# Reshaping an antibody Fv against O27280

An arginine stood on a loop of the target, the protein with UniProt accession O27280, at a site otherwise rich in glutamates and aspartates, with a few hydrophobic side chains among them. The binder was an antibody Fv directed at this surface. All structures and shifts in binding described here were computed from predicted interfaces, and none was measured.

Target sequence: MDSMNVPEVLEIKRIVEESESVKTFIFSWDFRREVRPGQFVMVWDFRDEKPMSVSLIDPVRSEIGISIRRVGEFTDRVHGLSEGDLLGIRGPYGRGFELMGRDILLVGGGIGMAPLAALADEATARGMRVDALVAARTADELLFLDRLEAAGVNISTCTDDGSCGFKGFAHERLLTLEENHDMAAVCGPEPMMFQVMRILDERDVPAQLSLERYMKCAVGICGQCCLDDTGFRVCAEGPVFWSQELSRVREFGRYRRDPAGRRVPW

Starting Fv: VH: QVQLVQSGAEVKKPGSSVKVSCKASGGTFRSYAISWVRQAPGQGLEWMGRIIPRFGRANYAQKFQGRVTITADKSTSTAYMELSSLRSEDTAVYYCARENQYEGHFDPWGQGTAVTVSS VL: DIQMTQSPSSLSASVGDRVTITCRASQSISSYLSWYQQKPGKAPKLLIYAASSLQSGVPSRFSGSGSGTDFTLTITSLQPEDFATYYCQQSDDTPRTFGQGTKVEIK

Co-folded model of the target and the binder:
């Protein structure tokens, strides 16, 4: 347990190319350290360390998968690695998703589908009916469709450019869906999550949303991941929050903070 | 439901080439890998290689390296396997199949294309 | 390459029998193993993936077990439509490799 705070150096067992910009890195994992969908790990490339969502949790094979989008210098270096190369991993950290009821709706935008893919596997293994709304800018950026289909998930897609499925934003597609669900889980760009949360609140659907904030320690000490208004630490009290918890946070969906703490618009 | 429909049977002479097509319908063609597996008369199944159409990247079994070319045309949702320098031992039924990216199993399979190599 | 060895090569059985087919890998493949049924002139059909997961639409009389190097396909009450050849396949590494097949014949 105390070793959670020190990176364990692990060999990349397998790499799955999810898109031109997203790869899933699979590692052997000792499940005495439990991992829940919605928790995150800190990935260390021996120079820098960044939080990444766990997208595959397979206790039977003793494997986890971590999906990483190429967006900058750190992720470019990690994407350049091969099977057999080493990465440091510490965690897991944070509060994961809680499942309830029989019918769940997943709403994922871009890489936000990663923790939801892990949740879908757990939900289907419990016998729940799983509907997923998978959103991206283009068809080539839609993630995990093959995996979700194989798990028995009912998939709806939307793309900003209309190249696959509904043309438009996830919340616009959601307005055209008439099914009631026992709960929802939402992860993606914060403006999308805000709009989706409002619709789900109006429908009286319990919702959990996964947030991203700047992190250094990942254990709640440095305060870099705090939300305005409440002081919630995303790494400790989140990253998964109930919609009721977020309704008190004016920051959510409206602005963000850069690494220097300055407010910038979304 | 994804379905794979292959081109018809072919009779070829030694030294020539054959190109077998595999047209996908249902699901997103770009979302999965297409593998090619052959079966000689009375024999087992032999994996030849695969393509991931989203990336246009193909991988081949070492036995076929240099003789097989696997391609995909995303606009027609069709994968192709071309085998060159045909020999009599290349007489087989050639299957395409969707390969699961995580598990590596094959489902569904095409109906198969019989290729006979004789002089 | 990972070699897959099936046993037996063939067997004769009656409707209603329990049938067991084994598959051994030349090295550990964890649970990256699938089972297929093939009837003459037809493409193989997926029965079991991930060693023990039943494919949608496959009757529950089919089951798979094992991990590491040793795997088993079981048919608990053989039906007339089950007379076929069965193949295992590993997906732990490339090239993907198959067992040599087990022919199940009517007695």
């Amino acid at each position: 347990m105390d070793s959670m705070n020190v990176p364990e150096v692990l060999e990349i067992k397998r790499i799955v190319e999810e898109s031109e910009s997203v790869k899933t890195f699979i590692f052997s994992w000792d499940f005495r350290r439990e991992v829940r969908p919605g928790q995150f790990v800190m990935v260390w490339d021996f120079r820098d360390e960044k939080p990444m969502s766990v997208s595959l949790i397979d206790p039977v094979r003793s494997e986890i998968g971590i999906s990483i989008r190429r967006v900058g210098e750190f992720t470019d270096r990690v994407h350049g690695l091969s099977e057999g190369d080493l990465l440091g991993i510490r965690g897991p950290y944070g509060r994961g998703f809680e499942l309830m009821g029989r019918d769940i709706l997943l709403v994922g935008g871009g890489i936000g589908m990663a923790p939801l893919a892990a949740l879908a596997d757990e939900a289907t293994a419990r016998g729940m009916r799983v509907d997923a709304l998978v959103a991206a800018r283009t068809a080539d950026e839609l993630l995990f469709l093959d995996r979700l289909e194989a798990a028995g998930v009912n998939i709806s897609t939307c793309t900003d450019d209309g190249s696959c499925g509904f043309k438009g934003f996830a919340h616009e597609r959601l307005l055209t869906l008439e099914e009631n669900h026992d709960m929802a889980a939402v992860c993606g760009p914060e403006p999308m999550m805000f709009q989706v949360m409002r619709i789900l609140d109006e429908r009286d659907v319990p919702a959990q949303l996964s947030l991203e904030r700047y992190m250094k320690c990942a254990v709640g000490i440095c305060g870099q991941c705090c939300l305005d208004d409440t002081g919630f630490r995303v790494c400790a009290e989140g990253p998964v929050f109930w919609s009721q918890e977020l309704s008190r946070v004016r920051e959510f969906g409206r602005y963000r903070r850069d690494p220097a703490g300055r407010r910038v618009p979304w | 439901q994804v379905q794979l429909v292959q081109s018809g049977a072919e009779v070829k002479k030694p030294g020539s080439s054959v190109k077998v097509s595999c047209k996908a319908s249902g699901g997103t063609f770009r979302s999965y890998a297409i593998s090619w597996v052959r079966q000689a008369p009375g024999q087992g199944l032999e994996w030849m290689g695969r393509i991931i159409p989203r990336f246009g990247r193909a991988n081949y079994a070492q036995k076929f390296q240099g003789r097989v070319t696997i391609t995909a045309d995303k606009s027609t949702s069709t994968a192709y396997m071309e085998l060159s320098s045909l020999r009599s031992e290349d007489t087989a039924v050639y299957y395409c199949a969707r390969e699961n990216q995580y598990e590596g199993h094959f489902d569904p399979w095409g109906q198969g294309t019989a290729v006979t190599v004789s002089s | 390459d990972i070699q897959m060895t099936q046993s037996p090569s063939s067997l004769s059985a009656s409707v209603g029998d329990r049938v067991t087919i084994t598959c051994r890998a030349s090295q550990s493949i964890s649970s990256y193993l699938s089972w297929y049924q093939q009837k003459p002139g037809k493409a193989p059909k997926l029965l079991i993936y991930a060693a023990s997961s039943l494919q949608s639409g496959v009757p529950s009389r089919f089951s798979g077990s094992g991990s590491g190097t040793d795997f088993t396909l079981t048919i608990t009450s053989l039906q007339p439509e089950d007379f076929a050849t069965y193949y295992c396949q590993q997906s732990d590494d490339t090239p993907r490799t198959f067992g040599q097949g087990t022919k199940v014949e009517i007695k």

HC and LC mark the binder's heavy and light chains, and residues without a chain label belong to the target. Numbering is sequential along each chain and follows no antibody scheme.

In the starting model, that arginine, R61, was met by HC E103, LC S31 and LC Y32. HC Y102 lay against V16, I26, L56 and R147, while heavy-chain arginines paired with E17, D140 and E149. Each variant was compared with the parent sequence, meaning the best design up to that point.

## HC R54H and HC R57E

Both changes fell in CDR-H2, where HC R54 hydrogen-bonded to the backbone of E18, D140 and L142, and HC R57 formed a salt bridge with E17. In simulations of the complex, the variant was predicted to bind less favorably than the parent sequence and was dropped. The model could not place it reliably. Removing positive charge and adding a carboxylate beside an acidic surface was a plausible cause, though neither change was tested alone.

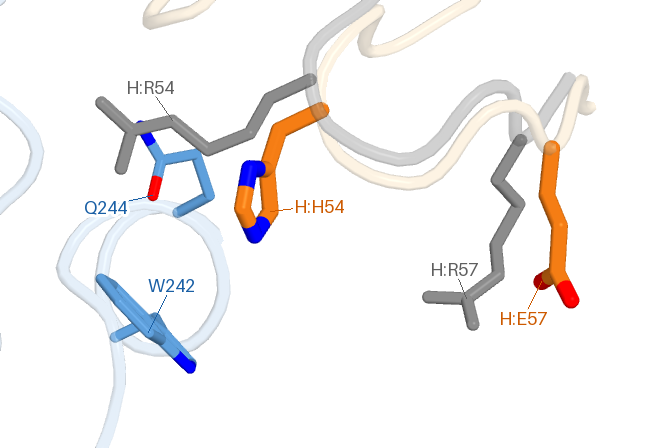
HC R54H and HC R57E with the old binder laid onto the new pose, showing old side chains in gray, new ones in orange, and target W242 and Q244 in blue. Dashes in these pictures mark polar contacts in a single prediction; the text follows the consensus of the predictions, so the two can differ.

## HC A33G, HC E99D and HC N100Y

HC A33 in CDR-H1 and HC E99 in CDR-H3 had no lasting contact with the target, and HC N100 only grazed A150. Where these changes were made, predicted affinity climbed sharply, and the variant became the parent sequence.

HC Y100 now rested against A150, the other two positions still made no steady contact, and HC Y32 lost its packing against D146. So modest a rearrangement hardly explained so large a gain. The smaller residues at HC 33 and 99 may have let the loops settle better, but no single change could be credited.

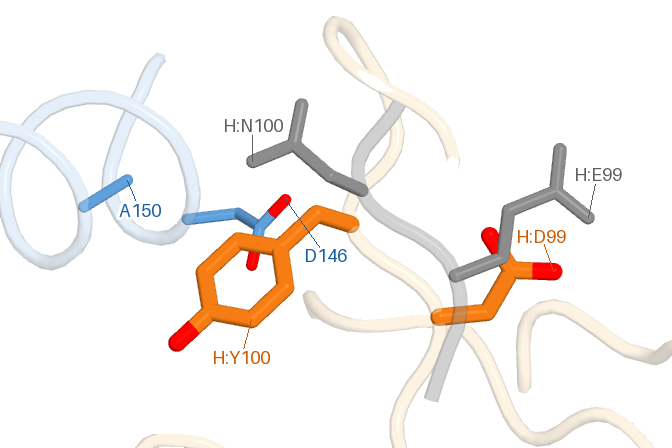
HC N100Y and HC E99D, with target D146 and A150.

## LC Y32Q

LC Y32, in CDR-L1, hydrogen-bonded to R14 and E63 and lay against R14 and R61. Predicted binding after the change to glutamine was far weaker, so the tyrosine stayed. No dependable pose emerged. Glutamine can also make hydrogen bonds, which suggested that the tyrosine's reach and flat ring, a good partner for arginine, were what mattered.

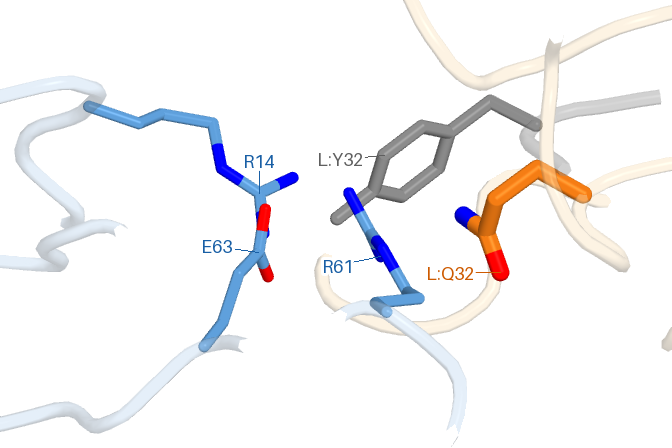
LC Y32Q, with target R14, R61 and E63.

## HC Y100A

This change removed the CDR-H3 ring that rested on A150. Computed affinity for the target improved, and the alanine was carried forward.

HC A100 made no steady contact itself, but HC S31 gained hydrogen bonds to D146 and HC Y32 returned to that residue. Meanwhile HC R30 lost its salt bridge to D140, and HC R54 let go of the E18 and L142 backbone. Removing bulk probably let CDR-H1 close on D146. The earlier gain had evidently not required the tyrosine.

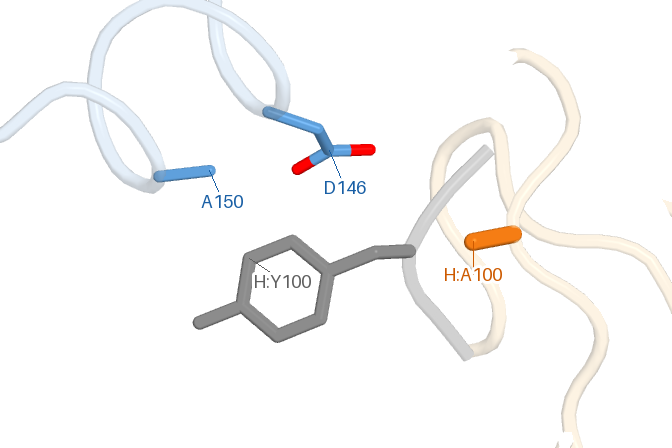
HC Y100A, with target D146 and A150.

## HC R54V and HC A100D

HC R54 now held D140 through a salt bridge, packing and a hydrogen bond to its backbone, whereas HC A100 had no regular partner. This variant was predicted to bind less favorably than the parent sequence and was set aside.

Neither new side chain engaged the target. HC S31 traded D146 for the backbone of E17 and E18, and HC R57 stopped packing against E17. Losing the arginine was the likelier cause, since valine offers neither its charge nor its hydrogen bonds.

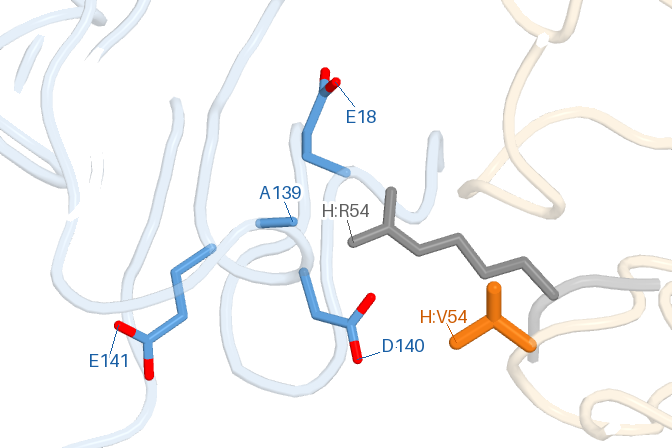
HC R54V, with target E18, A139, D140 and E141.

## HC Q101L and LC Y32W

HC Q101 in CDR-H3 lay along V16 and E17 and hydrogen-bonded to the E17 backbone. LC Y32 touched R61 and E63 and hydrogen-bonded to the latter. Where both were replaced, modelled affinity fell steeply, and the parent sequence stood.

The variant's position on the target was too uncertain to assign contacts. Leucine cannot make a side-chain hydrogen bond, and tryptophan is bulkier than tyrosine and lacks its hydroxyl, so either change could have done the damage.

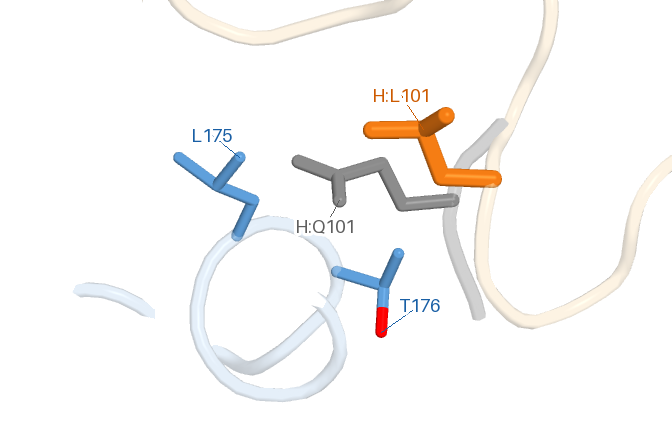
HC Q101L with the old binder laid onto the new pose, showing target L175 and T176.

## HC E103Y and LC S30D

HC E103 in CDR-H3 formed a salt bridge with R61, which LC S30 in CDR-L1 only brushed. Predicted binding after these changes was weaker, and neither was kept.

HC Y103 leaned on R61 and hydrogen-bonded to D58, LC D30 paired with K13, and the backbone of HC Q1, V2 and G27 reached E149. However, HC S31 lost D146 and HC R57 lost its packing against E17. The new contacts apparently did not repay those losses and the missing charge pair at R61.

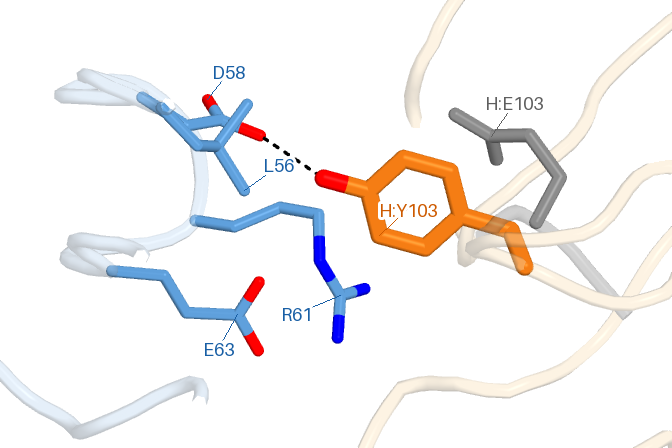
HC E103Y, with target L56, D58, R61 and E63.

## HC R57Y and HC A100D

HC R57 lay against E17 and formed a salt bridge with it, but also sat near the positive charge of K23. HC A100 had no steady contact. With both replaced, computed affinity worsened, and the variant was discarded.

Neither new residue found a partner, and HC S31 and HC Y32 both came away from D146. The bridge to E17 was probably worth more than relief from K23, consistent with the earlier variant containing HC R57E.

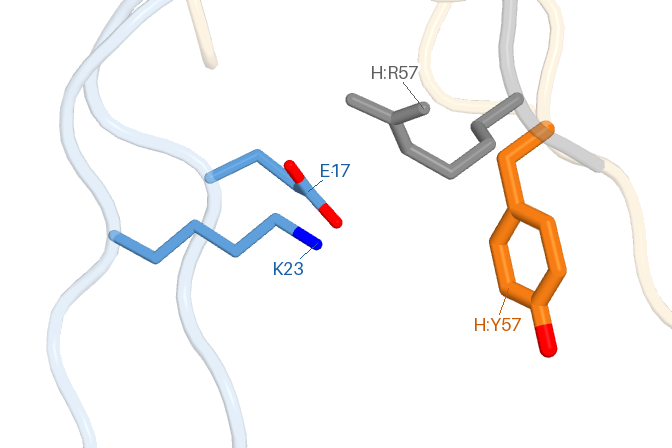
HC R57Y, with target E17 and K23.

## HC A100D and LC S31Y

Here the aspartate at the noncontacting HC 100 was paired with a change to LC S31, which hydrogen-bonded to R61 through both backbone and side chain. In simulations, the variant was predicted to bind more favorably than the parent sequence and replaced it.

LC Y31 exchanged those hydrogen bonds for packing against V60 and R61, and the backbone of HC Y102 gained a hydrogen bond to R14. HC D100 made no steady contact. The gain could have come from the new packing or from an indirect effect of aspartate on CDR-H3.

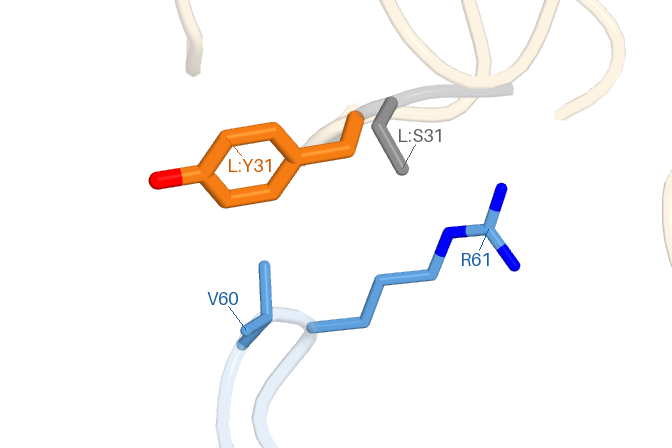
LC S31Y, with target V60 and R61.

## LC Y31S and LC S56T

This variant took the tyrosine off V60 and R61 and altered LC S56, a CDR-L2 residue with no lasting target contact. Where these changes were made, predicted affinity climbed, and both were carried forward.

LC S31 recovered its hydrogen bonds to R61, HC Y102 lost its backbone bond to R14, and LC T56 remained unengaged. The design now differed from the parent sequence before last only by HC A100D and LC S56T. The tyrosine was therefore dispensable, and direct contacts did not explain the net gain.

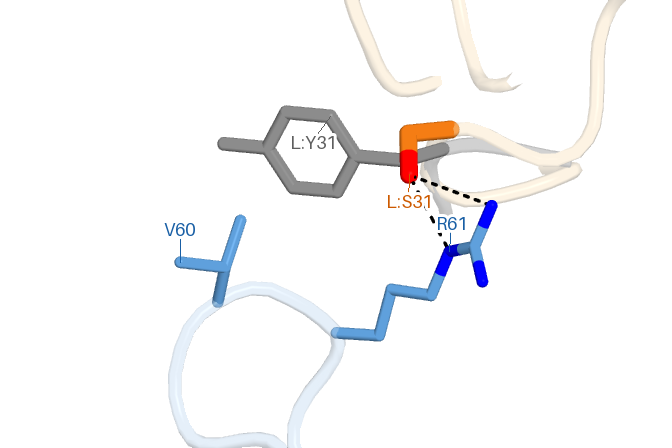
LC Y31S, with target V60 and R61.

## HC N59R and LC S30N

HC N59 in CDR-H2 had no steady partner, and LC S30 made only glancing contact with R61. Predicted binding after these changes was about the same, so the parent sequence was retained.

HC R59 formed a salt bridge with E83, LC N30 lay against R61 and bonded to its backbone, and LC D92 paired with R14, while HC R57 lost its packing against E17. The added polar contacts may have done little more than pay for the water they displaced.

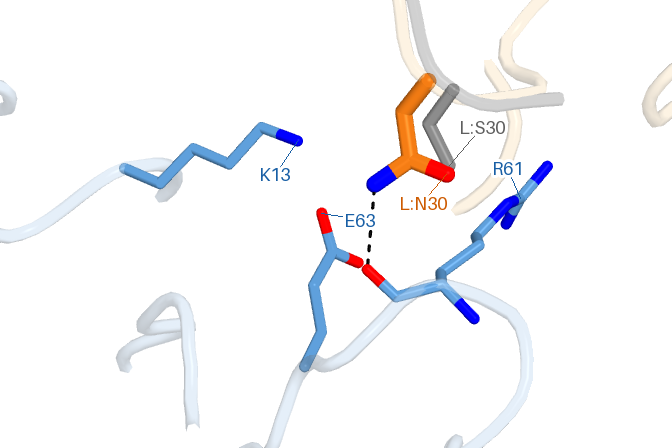
LC S30N, with target K13, R61 and E63.

## HC D100V and LC T56S

Neither HC D100 nor LC T56 touched the target consistently. With valine and serine in their places, computed affinity worsened greatly, and the variant was rejected.

The new residues made no steady contact either. Elsewhere, LC Y32 lost its hold on R14, while HC R54 gained contacts with E18, S19 and D140. A hydrophobic, branched valine may have distorted CDR-H3 and shifted the Fv, although this variant could not separate the two changes.

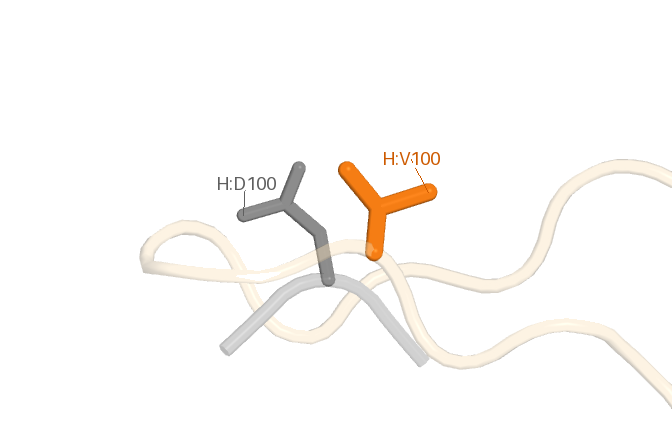
HC D100V, with no target residue near enough to be drawn.

## LC S30N, LC S31N and LC T56S

LC S30 skimmed R61, LC S31 hydrogen-bonded to it, and LC T56 had no partner. The variant was predicted to bind about as favorably as the parent sequence, which stayed in place.

LC N30 bonded to the V60 backbone and rested on R61, while LC N31 kept a side-chain bond to R61 but lost the backbone one. These effects may have cancelled. LC T56S came with no evident penalty here, which pointed to valine as the preceding variant's problem.

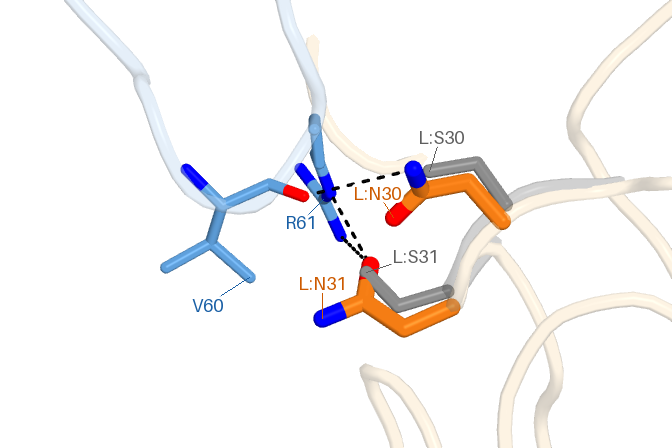
LC S31N and LC S30N, with target V60 and R61.

## HC R30G and LC T56S

HC R30 in CDR-H1 lay against D146 and formed salt bridges with D146 and E149, while LC T56 was again unengaged. Where these changes were made, predicted affinity was roughly preserved, and the parent sequence was kept.

HC G30 scarcely reached D146, the backbone of HC Y102 bonded to R14, and HC R57 no longer sat near K23. Either the lost salt bridges had contributed little, as is common for exposed ones, or these adjustments compensated.

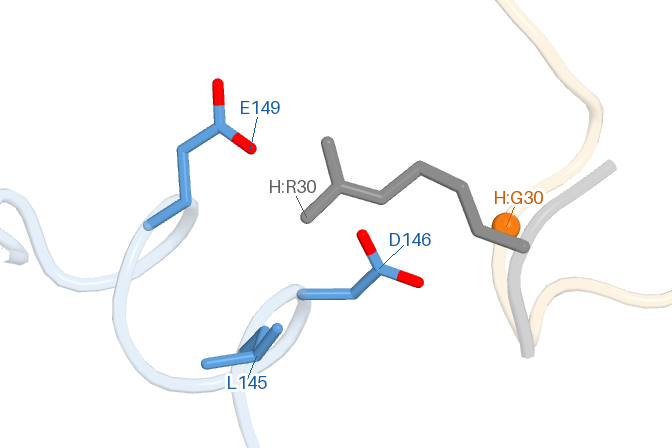
HC R30G, with target L145, D146 and E149.

## The design with HC A33G, E99D and N100D and LC S56T

The best design was the one produced by LC Y31S and LC S56T. It was predicted to bind far better than the starting Fv, and its interface was modelled with confidence. None of its altered side chains contacted the target steadily, so any benefit probably came through loop shape or positioning.

Final Fv: VH: QVQLVQSGAEVKKPGSSVKVSCKASGGTFRSYGISWVRQAPGQGLEWMGRIIPRFGRANYAQKFQGRVTITADKSTSTAYMELSSLRSEDTAVYYCARDDQYEGHFDPWGQGTAVTVSS VL: DIQMTQSPSSLSASVGDRVTITCRASQSISSYLSWYQQKPGKAPKLLIYAASSLQTGVPSRFSGSGSGTDFTLTITSLQPEDFATYYCQQSDDTPRTFGQGTKVEIK

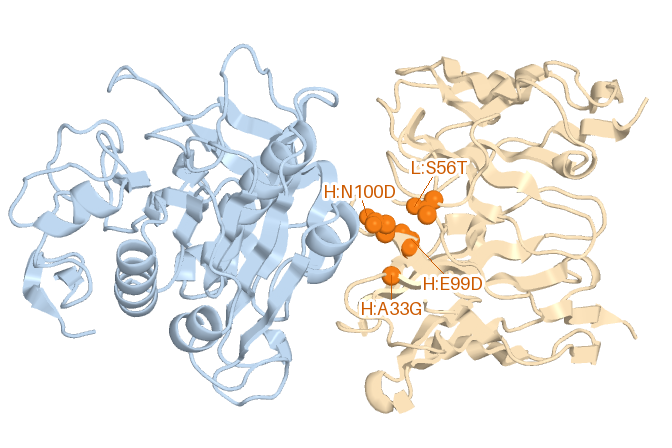
The whole final complex, with the target in pale blue, the binder in pale orange, and side chains that differ from the start as orange spheres.

## What the predictions favored

The predictions favored a binder that matched each part of the site. Along the acidic stretch, that meant arginines at HC 54 and 57, facing D140 and E17, with HC F55 lying over E17, S19 and E20. In the middle, HC Q101 bonded to the E17 backbone and HC Y102 covered V16, I26 and R147, though HC F55 and HC Y102 were never varied. Around R61, the preferred set was a glutamate at HC 103, a small hydrogen-bonding residue at LC 31, and above all a tyrosine at LC 32, which also reached R14 and E63. HC S31 and HC Y32 held D146, while HC 30 and LC 30 appeared more tolerant.

Behind these contacts, the models favored glycine at HC 33 together with aspartate at HC 99, and alanine or aspartate at HC 100. They argued against tyrosine and probably valine at HC 100, against replacing LC Y32, and against giving up the CDR-H2 arginines. Extra polar contacts elsewhere were no guarantee of better predicted binding.